Student: The target is an SRPBCC family protein from Nocardia, the binder is a nanobody, and each is numbered sequentially along the chain shown. Every structure and binding result discussed here is computed by a model; none has been measured.
Target sequence: MVHIHHRGEAAVPIEFAFEYMSDFDHLKDWLYGLQNAKLVGDVPHKQVGATYEGAARIGATLKAKVRITEIEQNRFLATESVSGFSFQSRWEFQELGPERGALIVDVDYQLPGGLAGRALGAAIEPFVAIAIRHTESKLRHALEERYRMRDAAV
Starting nanobody sequence: QVQLQESGGGLVQAGGSLRLSCAASGNISGFNIMGWYRQAPGKEREFVASILRGGRTNYADSVKGRFTISRDNAKNTVYLQMNSLKPEDTAVYYCAVILVSFEPKLDYDIYWGQGTQVTVSS

A model of the two together, with the target as the first chain:
């Protein structure tokens, strides 16, 4: 089990950040390497049990089916893989001001063990670390740009 | 299936050098990792070094700075240059190919060569 913790800030209200990030139609705009995510199964969007199929290109193409495990409006959103690359993620949303928030991500992932585990870990870990850093940067840019332009058409 | 053929082992004095080679035959398309493991008498097989198709390497702490792994993708061949050899490096060295699959889940198959003996005398 490898754990990654990252804290970033965005110059937007927490409600704006949560609404954007919980709308998985926008995931490909900020989740590094994601090509798409499609709701599958019978549980609707934004509910515990909502499940999505998708693919990400991060060096190699990784396919996964991902399920929402926890969601609380404006506070946190958690997911876990149900097939493909094994991981769990949790986003926390903390208000720092009316137009400023902290976005905290925790990711836990596991690689197959055994004699190949050392070599596979060394192959994958740098790409995961890069993906987390780029995701944080893309997310902050996307949030702040959309917020700045929120009234442009009104 | 993947078959592996090692060569280059032998007897060498402490401080000497050897270069191991391992040619892979069969289908190694897709995401793969080539590497070297070793097993000393009475011990478990241990990781030595690995290399990705793109050239990124990883080494066990006990061999860093002394061993260099490289690969020739056109020949599907991996090499281990072993310098500054110590008696503790005495082992059977095994070539490995790790084939990674991403569907239905992340998993792997590992293929081994038959091994080549490296003996480092005092």
């Amino acid at each position: 089990m490898v754990h990654i913790h990252h804290r970033g800030e965005a110059a937007v209200p927490i409600e704006f950040a949560f609404e954007y990030m919980s709308d998985f139609d926008h995931l490909k705009d900020w989740l590094y390497g994601l090509q798409n995510a499609k709701l599958v199964g019978d549980v609707p969007h934004k509910q515990v049990g909502a499940t999505y199929e998708g693919a990400a290109r991060i060096g190699a193409t990784l396919k996964a089916k991902v399920r929402i495990t926890e969601i609380e409006q404006n506070r946190f959103l958690a997911t876990e893989s149900v097939s493909g690359f094994s991981f769990q993620s949790r986003w926390e949303f903390q208000e720092l001001g009316p137009e400023r928030g902290a976005l905290i991500v925790d990711v836990d992932y596991q690689l197959p063990g055994g004699l190949a585990g050392r070599a596979l870990g060394a192959a994958i870990e740098p790409f995961v670390a890069i993906a987390i850093r780029h995701t944080e940067s893309k997310l902050r840019h996307a949030l702040e740009e959309r917020y700045r332009m929120r009234d442009a058409a009104v | 299936q993947v078959q592996l053929q090692e060569s280059g082992g032998g007897l060498v004095q402490a401080g000497g050098s050897l270069r191991l080679s391992c040619a892979a035959s069969g289908n190694i398309s897709g995401f793969n990792i080539m590497g070297w493991y070793r097993q000393a008498p009475g011990k478990e097989r241990e990781f030595v070094a690995s290399i990705l198709r793109g050239g990124r390497t990883n080494y066990a702490d006990s061999v860093k700075g002394r061993f260099t792994i490289s690969r020739d993708n056109a020949k599907n061949t991996v090499y281990l240059q072993m310098n500054s050899l110590k008696p503790e490096d005495t082992a059977v060295y095994y070539c490995a190919v790790i084939l990674v699959s991403f569907e239905p889940k992340l998993d792997y198959d590992i293929y081994w060569g038959q091994g080549t003996q490296v003996t480092v005398s005092s």
With that start as the reference, the first mutant is N58R + Y108W. What do the old residues touch, and what happens?

Tutor: N58, in CDR2, rests against the target's A122. Y108, in CDR3, lies against the target's P112 and A116, and its side chain H-bonds to the backbone of G113. Predicted binding is much weaker, so the reference stays. The model finds no reliable placement for either new residue. Tryptophan's extra bulk may not fit where tyrosine sat, but the two changes can't be separated.

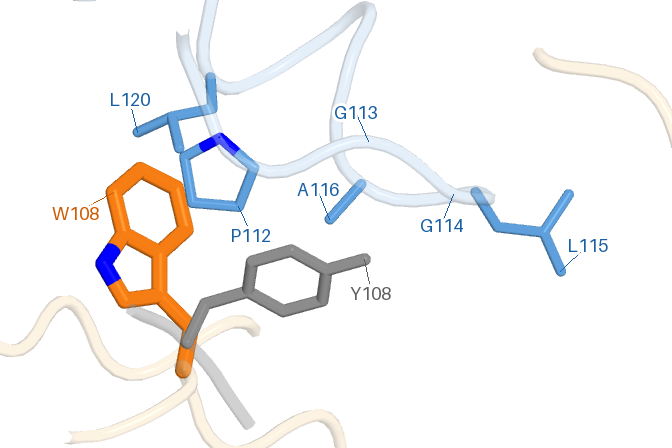
Close-up of Y108W laid onto the earlier design's pose, with the old side chain in gray, the new one in orange and target residues in blue, including P112, G113 and A116. Dashes in these pictures mark polar contacts in a single prediction; the text goes by what most predictions agree on, which may be fewer bonds.

Student: Next is D107E, in CDR3. D107 makes only light contact with the target's P112. Does one more carbon in the side chain matter?

Tutor: It does here: computed binding goes down, and the reference is kept. E107 has no dependable position in the model. The charge is unchanged, so the added length is the likely problem, though such a slight old contact doesn't really explain the loss.

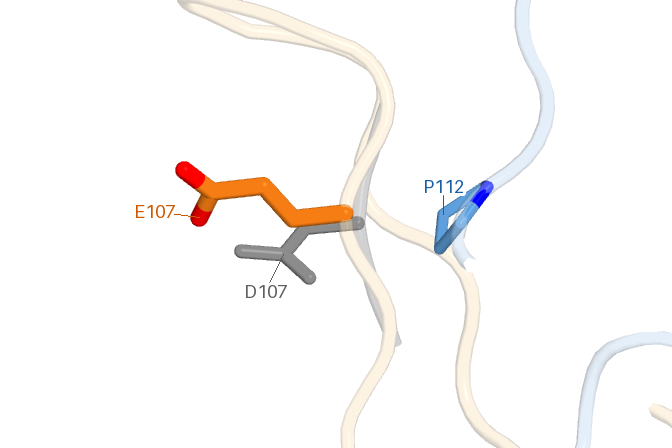
Close-up of D107E beside the target's P112.

Student: Now R56H + Y108F. R56, in CDR2, H-bonds through its side chain to the backbone of the target's A122 and A123, and also lies against A123 and P126. Y108 is as before. What does this pair do?

Tutor: It is expected to reduce affinity greatly, and the reference doesn't move. Neither new residue is placed with confidence. Phenylalanine keeps the ring but lacks the hydroxyl, so it can't make tyrosine's H-bond to G113. That may contribute, though R56H changes at the same time.

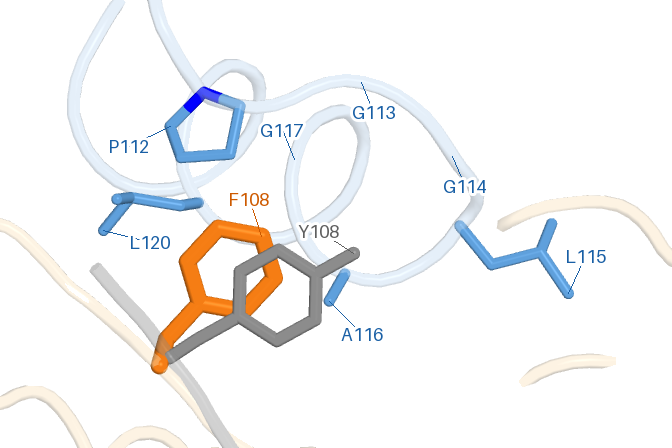
Close-up of Y108F among target residues including P112, G113 and A116.

Student: The next mutant carries I33V + R56N + I98V + Y108L. I33, in CDR1, sits on the target's A119 and L120, and I98, in CDR3, sits on A116. R56 and Y108 have the contacts already described. How does it fare?

Tutor: Predicted binding is far weaker, and the reference remains. All four positions lose a trustworthy pose. Y108L removes both the ring and the hydroxyl, a plausible cause, but nothing here isolates it from the other three.

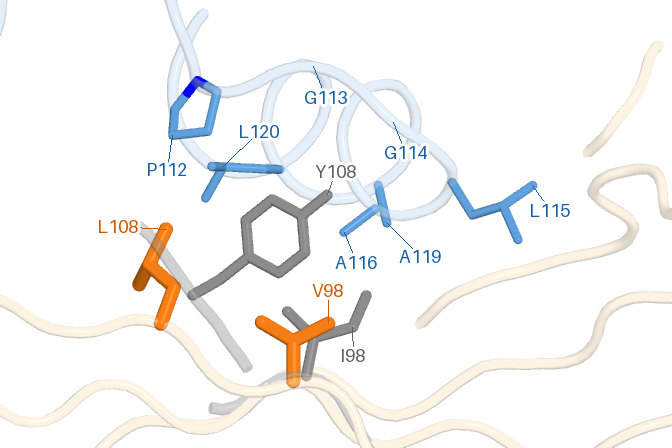
Close-up of Y108L and I98V laid onto the earlier design's pose, near target residues including P112, G113, A116 and A119.

Student: Then S50T + L106I. S50, in CDR2, just grazes the target's A119; L106, in CDR3, lies against F85 and P112. What changes?

Tutor: Computed binding goes up, and this mutant becomes the new reference. T50 still only grazes A119, while I106 now meets F85, Y109, L111, P112, L120 and I124. Isoleucine's branched shape may fill this greasy pocket better, although the two changes arrive together. Nearby, E103 also reaches the target's G84, and P104 gains a backbone-to-backbone H-bond with S86.

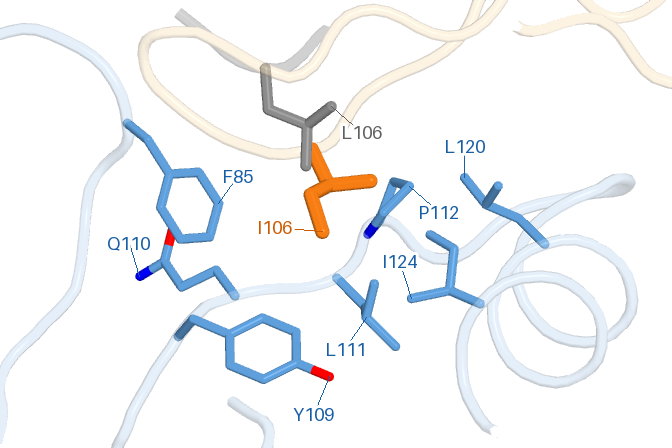
Close-up of L106I among target residues including F85, Y109, L111, P112, L120 and I124.

Student: On the new reference, try I98T + K105T, both in CDR3. I98 still covers the target's A116, and K105 brushes Q110. Is threonine tolerated?

Tutor: Predicted binding is much weaker, so the reference stands. Neither threonine settles into a reliable position. Threonine is smaller and more polar than isoleucine, which probably suits A116 less well, but K105T may share the blame.

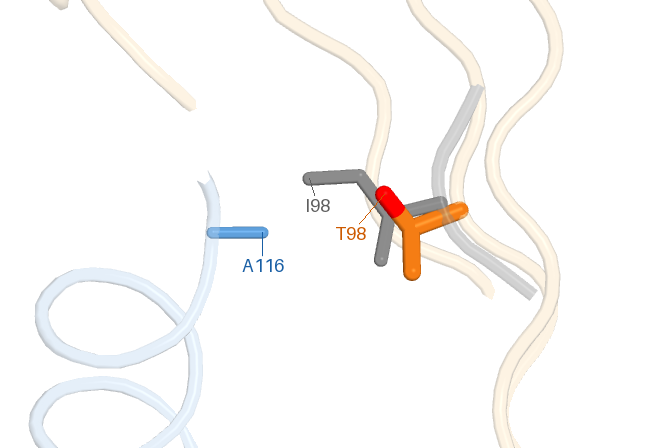
Close-up of I98T laid onto the earlier design's pose, beside the target's A116.

Student: Next, F31Y + N58T. F31, in CDR1, now lies against the target's F127, while N58 lightly touches A119 and A122. What does the model say?

Tutor: This mutant is expected to reduce affinity, and the reference is retained. Y31 leaves F127 for A60, and T58 sits on A122. R56 also loses its H-bonds to the backbone of A122 and A123. Tyrosine's added hydroxyl may be unwelcome beside F127, though the pair can't be untangled.

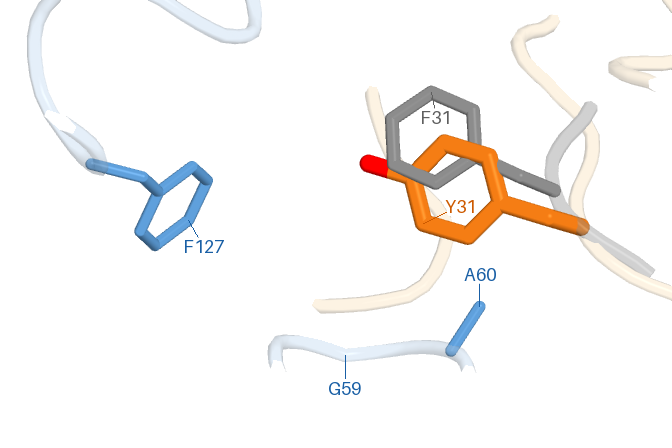
Close-up of F31Y near the target's G59, A60 and F127.

Student: P104G comes alone. P104, in CDR3, meets the target through a backbone-to-backbone H-bond with S86. Does losing the proline ring matter?

Tutor: Hardly: predicted binding is about the same, and the reference isn't replaced. G104 keeps the bond with S86 and adds one with G84, while K105 gains an H-bond to Q110. R56, however, loses its H-bonds to A122 and A123. Since residue 104 works through its backbone, its side chain is probably dispensable.

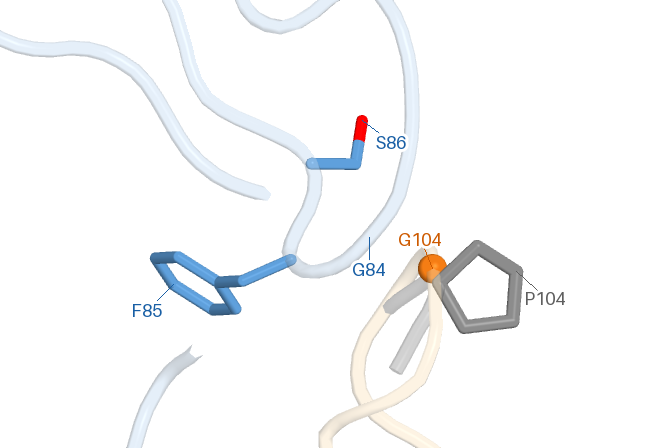
Close-up of P104G beside the target's G84, F85 and S86.

Student: Now four CDR3 changes together: F102Y + P104T + D107H + Y108H. F102 rests on the target's A60 and L62, P104 bonds to S86, and D107 grazes P112 and L120. Y108 now lies against P112, A116 and L120, with side-chain H-bonds to the backbone of G113, L115 and A116. And the outcome?

Tutor: Computed binding goes down sharply; the reference stays put. No new residue has a convincing pose. Histidine is smaller and more polar than tyrosine, so it may cover this patch poorly, but any of the four could be responsible.

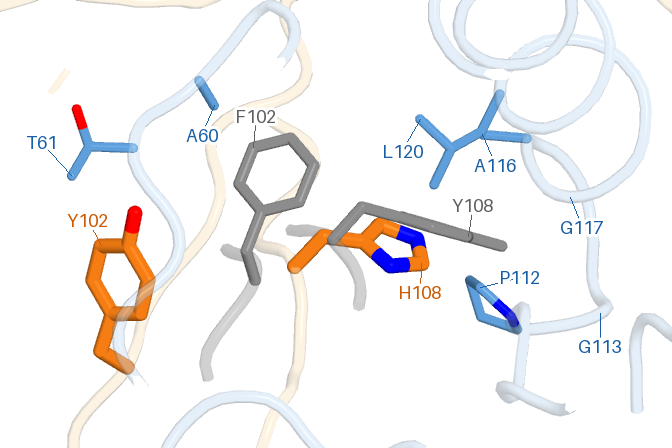
Close-up of F102Y and Y108H laid onto the earlier design's pose, near target residues including A60, P112, G113 and A116.

Student: E103N is a single change in CDR3. The E103 side chain H-bonds to the backbone of the target's K63 and lies along K63, G84 and F85. Can asparagine stand in?

Tutor: Not according to the model: predicted binding is far weaker, and the reference is unchanged. N103 can't be placed reliably. Asparagine is shorter and has no negative charge to offer the positive K63, a likely reason for the loss.

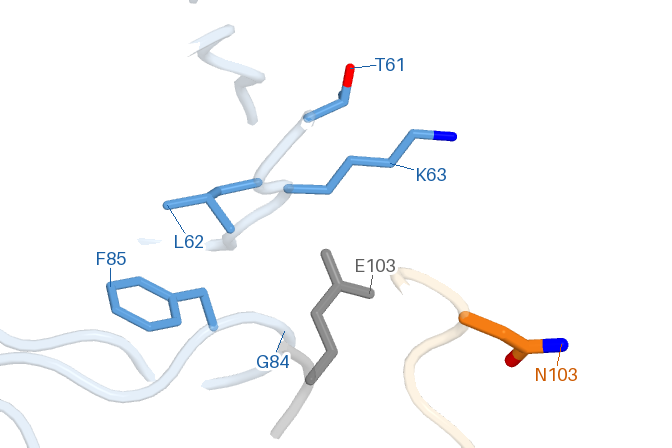
Close-up of E103N laid onto the earlier design's pose, near target residues including K63, G84 and F85.

Student: Next, I33L in CDR1. In the reference, I33 touches the target's L120. Does a differently branched side chain of the same size matter?

Tutor: Yes, it is expected to enhance affinity, and I33L is carried forward as the new reference. L33 keeps L120 and adds A123, while R56 gives up its contact with A123. Leucine's shape probably lets it cover more of this oily helix.

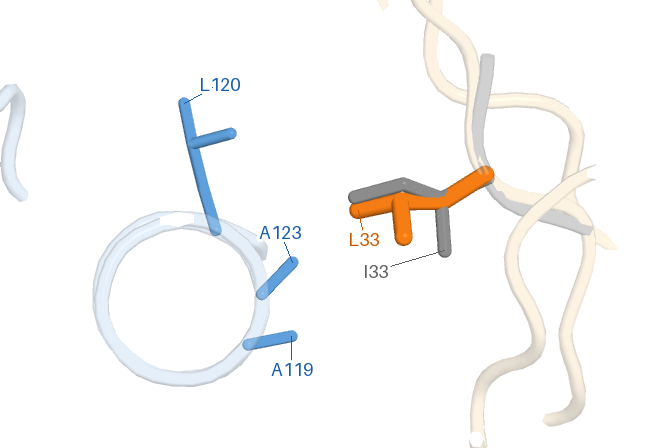
Close-up of I33L against the target's A119, L120 and A123.

Student: R56G + N58S trims CDR2. R56 now lies only against the target's P126, and N58 lightly touches A119 and A122. What is lost?

Tutor: Very little: computed binding is essentially level, so the reference stays. G56 has no lasting contact with the target, and S58 merely grazes A122. The old side chains were probably contributing little by this stage.

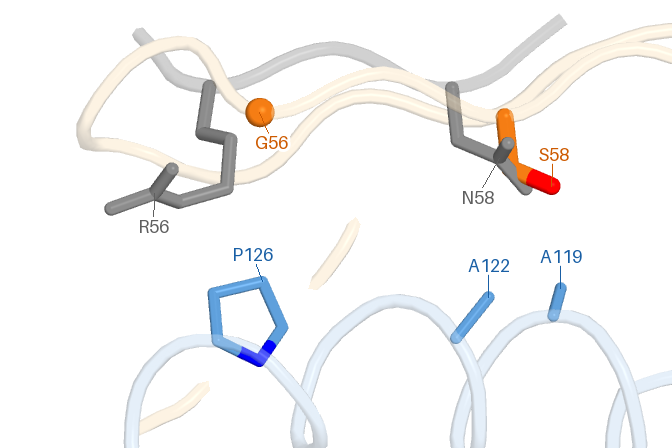
Close-up of N58S and R56G near the target's A119, A122 and P126.

Student: The next mutant has L52F + R56G + N58S + P104G. L52, in CDR2, sits on the target's A123; the other three have the contacts just covered, with P104 bonded to S86. How does the set do?

Tutor: Predicted binding is stronger, and this set becomes the reference. F52 covers A123 and F127, G104 bonds to both G84 and S86, and F31 gains L120 and A123. The larger aromatic ring plausibly adds greasy contact, but this mutant alone can't show which change matters.

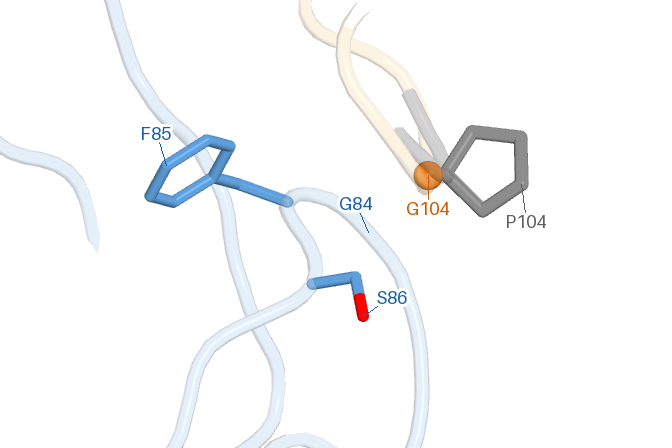
Close-up of P104G beside the target's G84, F85 and S86.

Student: L33W goes back to CDR1, where L33 now rests on the target's A119. Would a bigger side chain cover more?

Tutor: Predicted binding is much weaker, and the reference holds. W33 gets no believable placement. Tryptophan is far bulkier than leucine and probably doesn't fit in the space available.

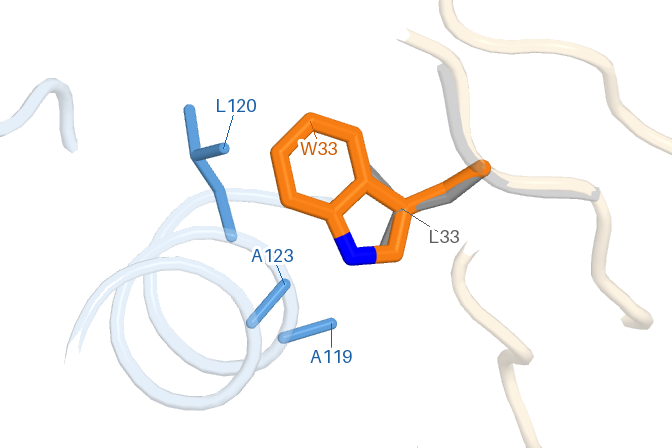
Close-up of L33W laid onto the earlier design's pose, near the target's A119, L120 and A123.

Student: Then F52V + S58G + K105D + I106F. F52 covers the target's A123 and F127, and S58 grazes A119. K105 H-bonds to Q110 through its side chain, and I106 sits among F85, Y109, L111, P112 and I124. What follows?

Tutor: A large drop in computed binding, so the reference is kept. None of the four is confidently positioned. I106F puts a bulkier ring into a crowded pocket, which may be one cause, but K105D also reverses a charge, and the effects can't be divided.

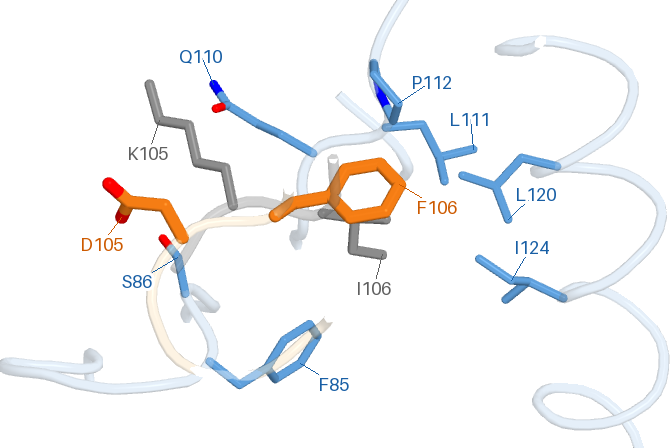
Close-up of I106F and K105D laid onto the earlier design's pose, near target residues including F85, Q110, L111, P112 and I124.

Student: F52A tests that CDR2 position alone, removing the ring that lies on the target's A123 and F127. Does it cost anything?

Tutor: Predicted binding barely shifts, and the reference remains. A52 only skims A123. The ring's contacts are therefore probably worth little by themselves.

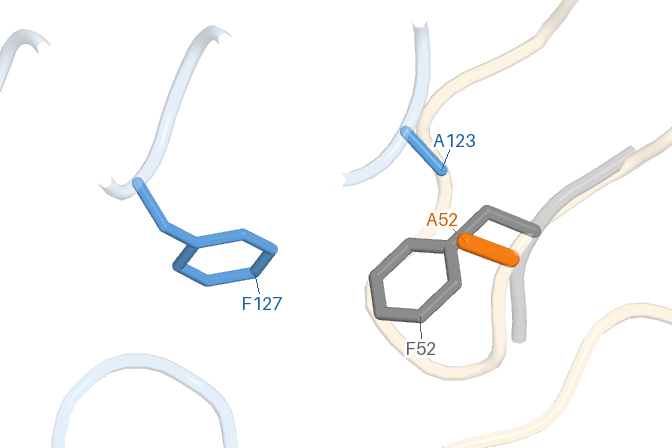
Close-up of F52A beside the target's A123 and F127.

Student: And I98M + G104T + I106S + Y108M, all in CDR3? I98 covers the target's A116, G104 bonds to G84 and S86, I106 fills its pocket, and Y108 holds the backbone of G113, L115 and A116.

Tutor: It is expected to reduce affinity severely, and the reference stays. All four lose a dependable pose. Serine is small and polar where I106 met a greasy pocket, and methionine can't replace tyrosine's H-bonds. Either could contribute.

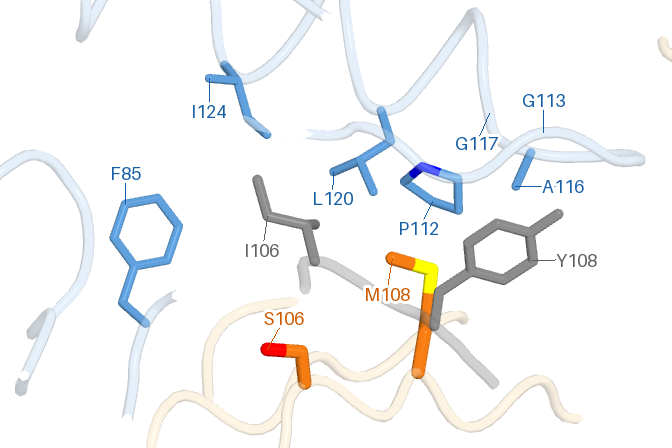
Close-up of Y108M and I106S laid onto the earlier design's pose, near target residues including F85, P112, G113, A116 and I124.

Student: So which design leads overall?

Tutor: The L52F + R56G + N58S + P104G mutant, which also carries S50T, L106I and I33L from earlier. Its predicted binding is much stronger than the start's.
Final nanobody sequence: QVQLQESGGGLVQAGGSLRLSCAASGNISGFNLMGWYRQAPGKEREFVATIFRGGGTSYADSVKGRFTISRDNAKNTVYLQMNSLKPEDTAVYYCAVILVSFEGKIDYDIYWGQGTQVTVSS

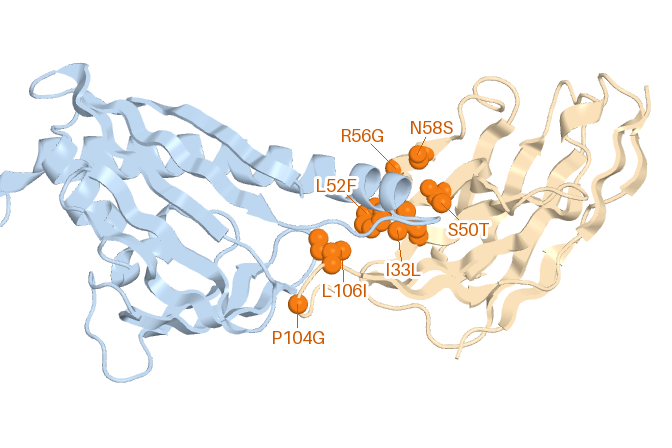
The whole final complex, with the target in pale blue, the binder in pale orange and the side chains that differ from the start as orange spheres.

Student: What does this target want from a binder?

Tutor: The predictions favor a greasy CDR3 surface with a few well-placed polar groups. Keep tyrosine at 108, against the target's P112 and A116 and bonded to nearby backbone; every mutant that replaces it does much worse, though always alongside other changes. Keep isoleucine at 98 and 106, with the same caution, since phenylalanine and serine at 106 appear only in failing groups. E103, near K63, has the clearest support, because E103N fails alone. D107 also looks better than glutamate.

In CDR1, position 33 favors leucine over isoleucine and rejects tryptophan. Phenylalanine at 31 looks preferable to tyrosine, less certainly. Position 104 accepts proline or glycine, as its backbone does the work; threonine there appears only in failing groups.

CDR2 is more forgiving: glycine at 56 with serine at 58 costs little, and 52 accepts alanine in place of phenylalanine. So avoid oversized side chains at 33 and loss of charge at 103, and be wary of polar replacements at 98 and 106.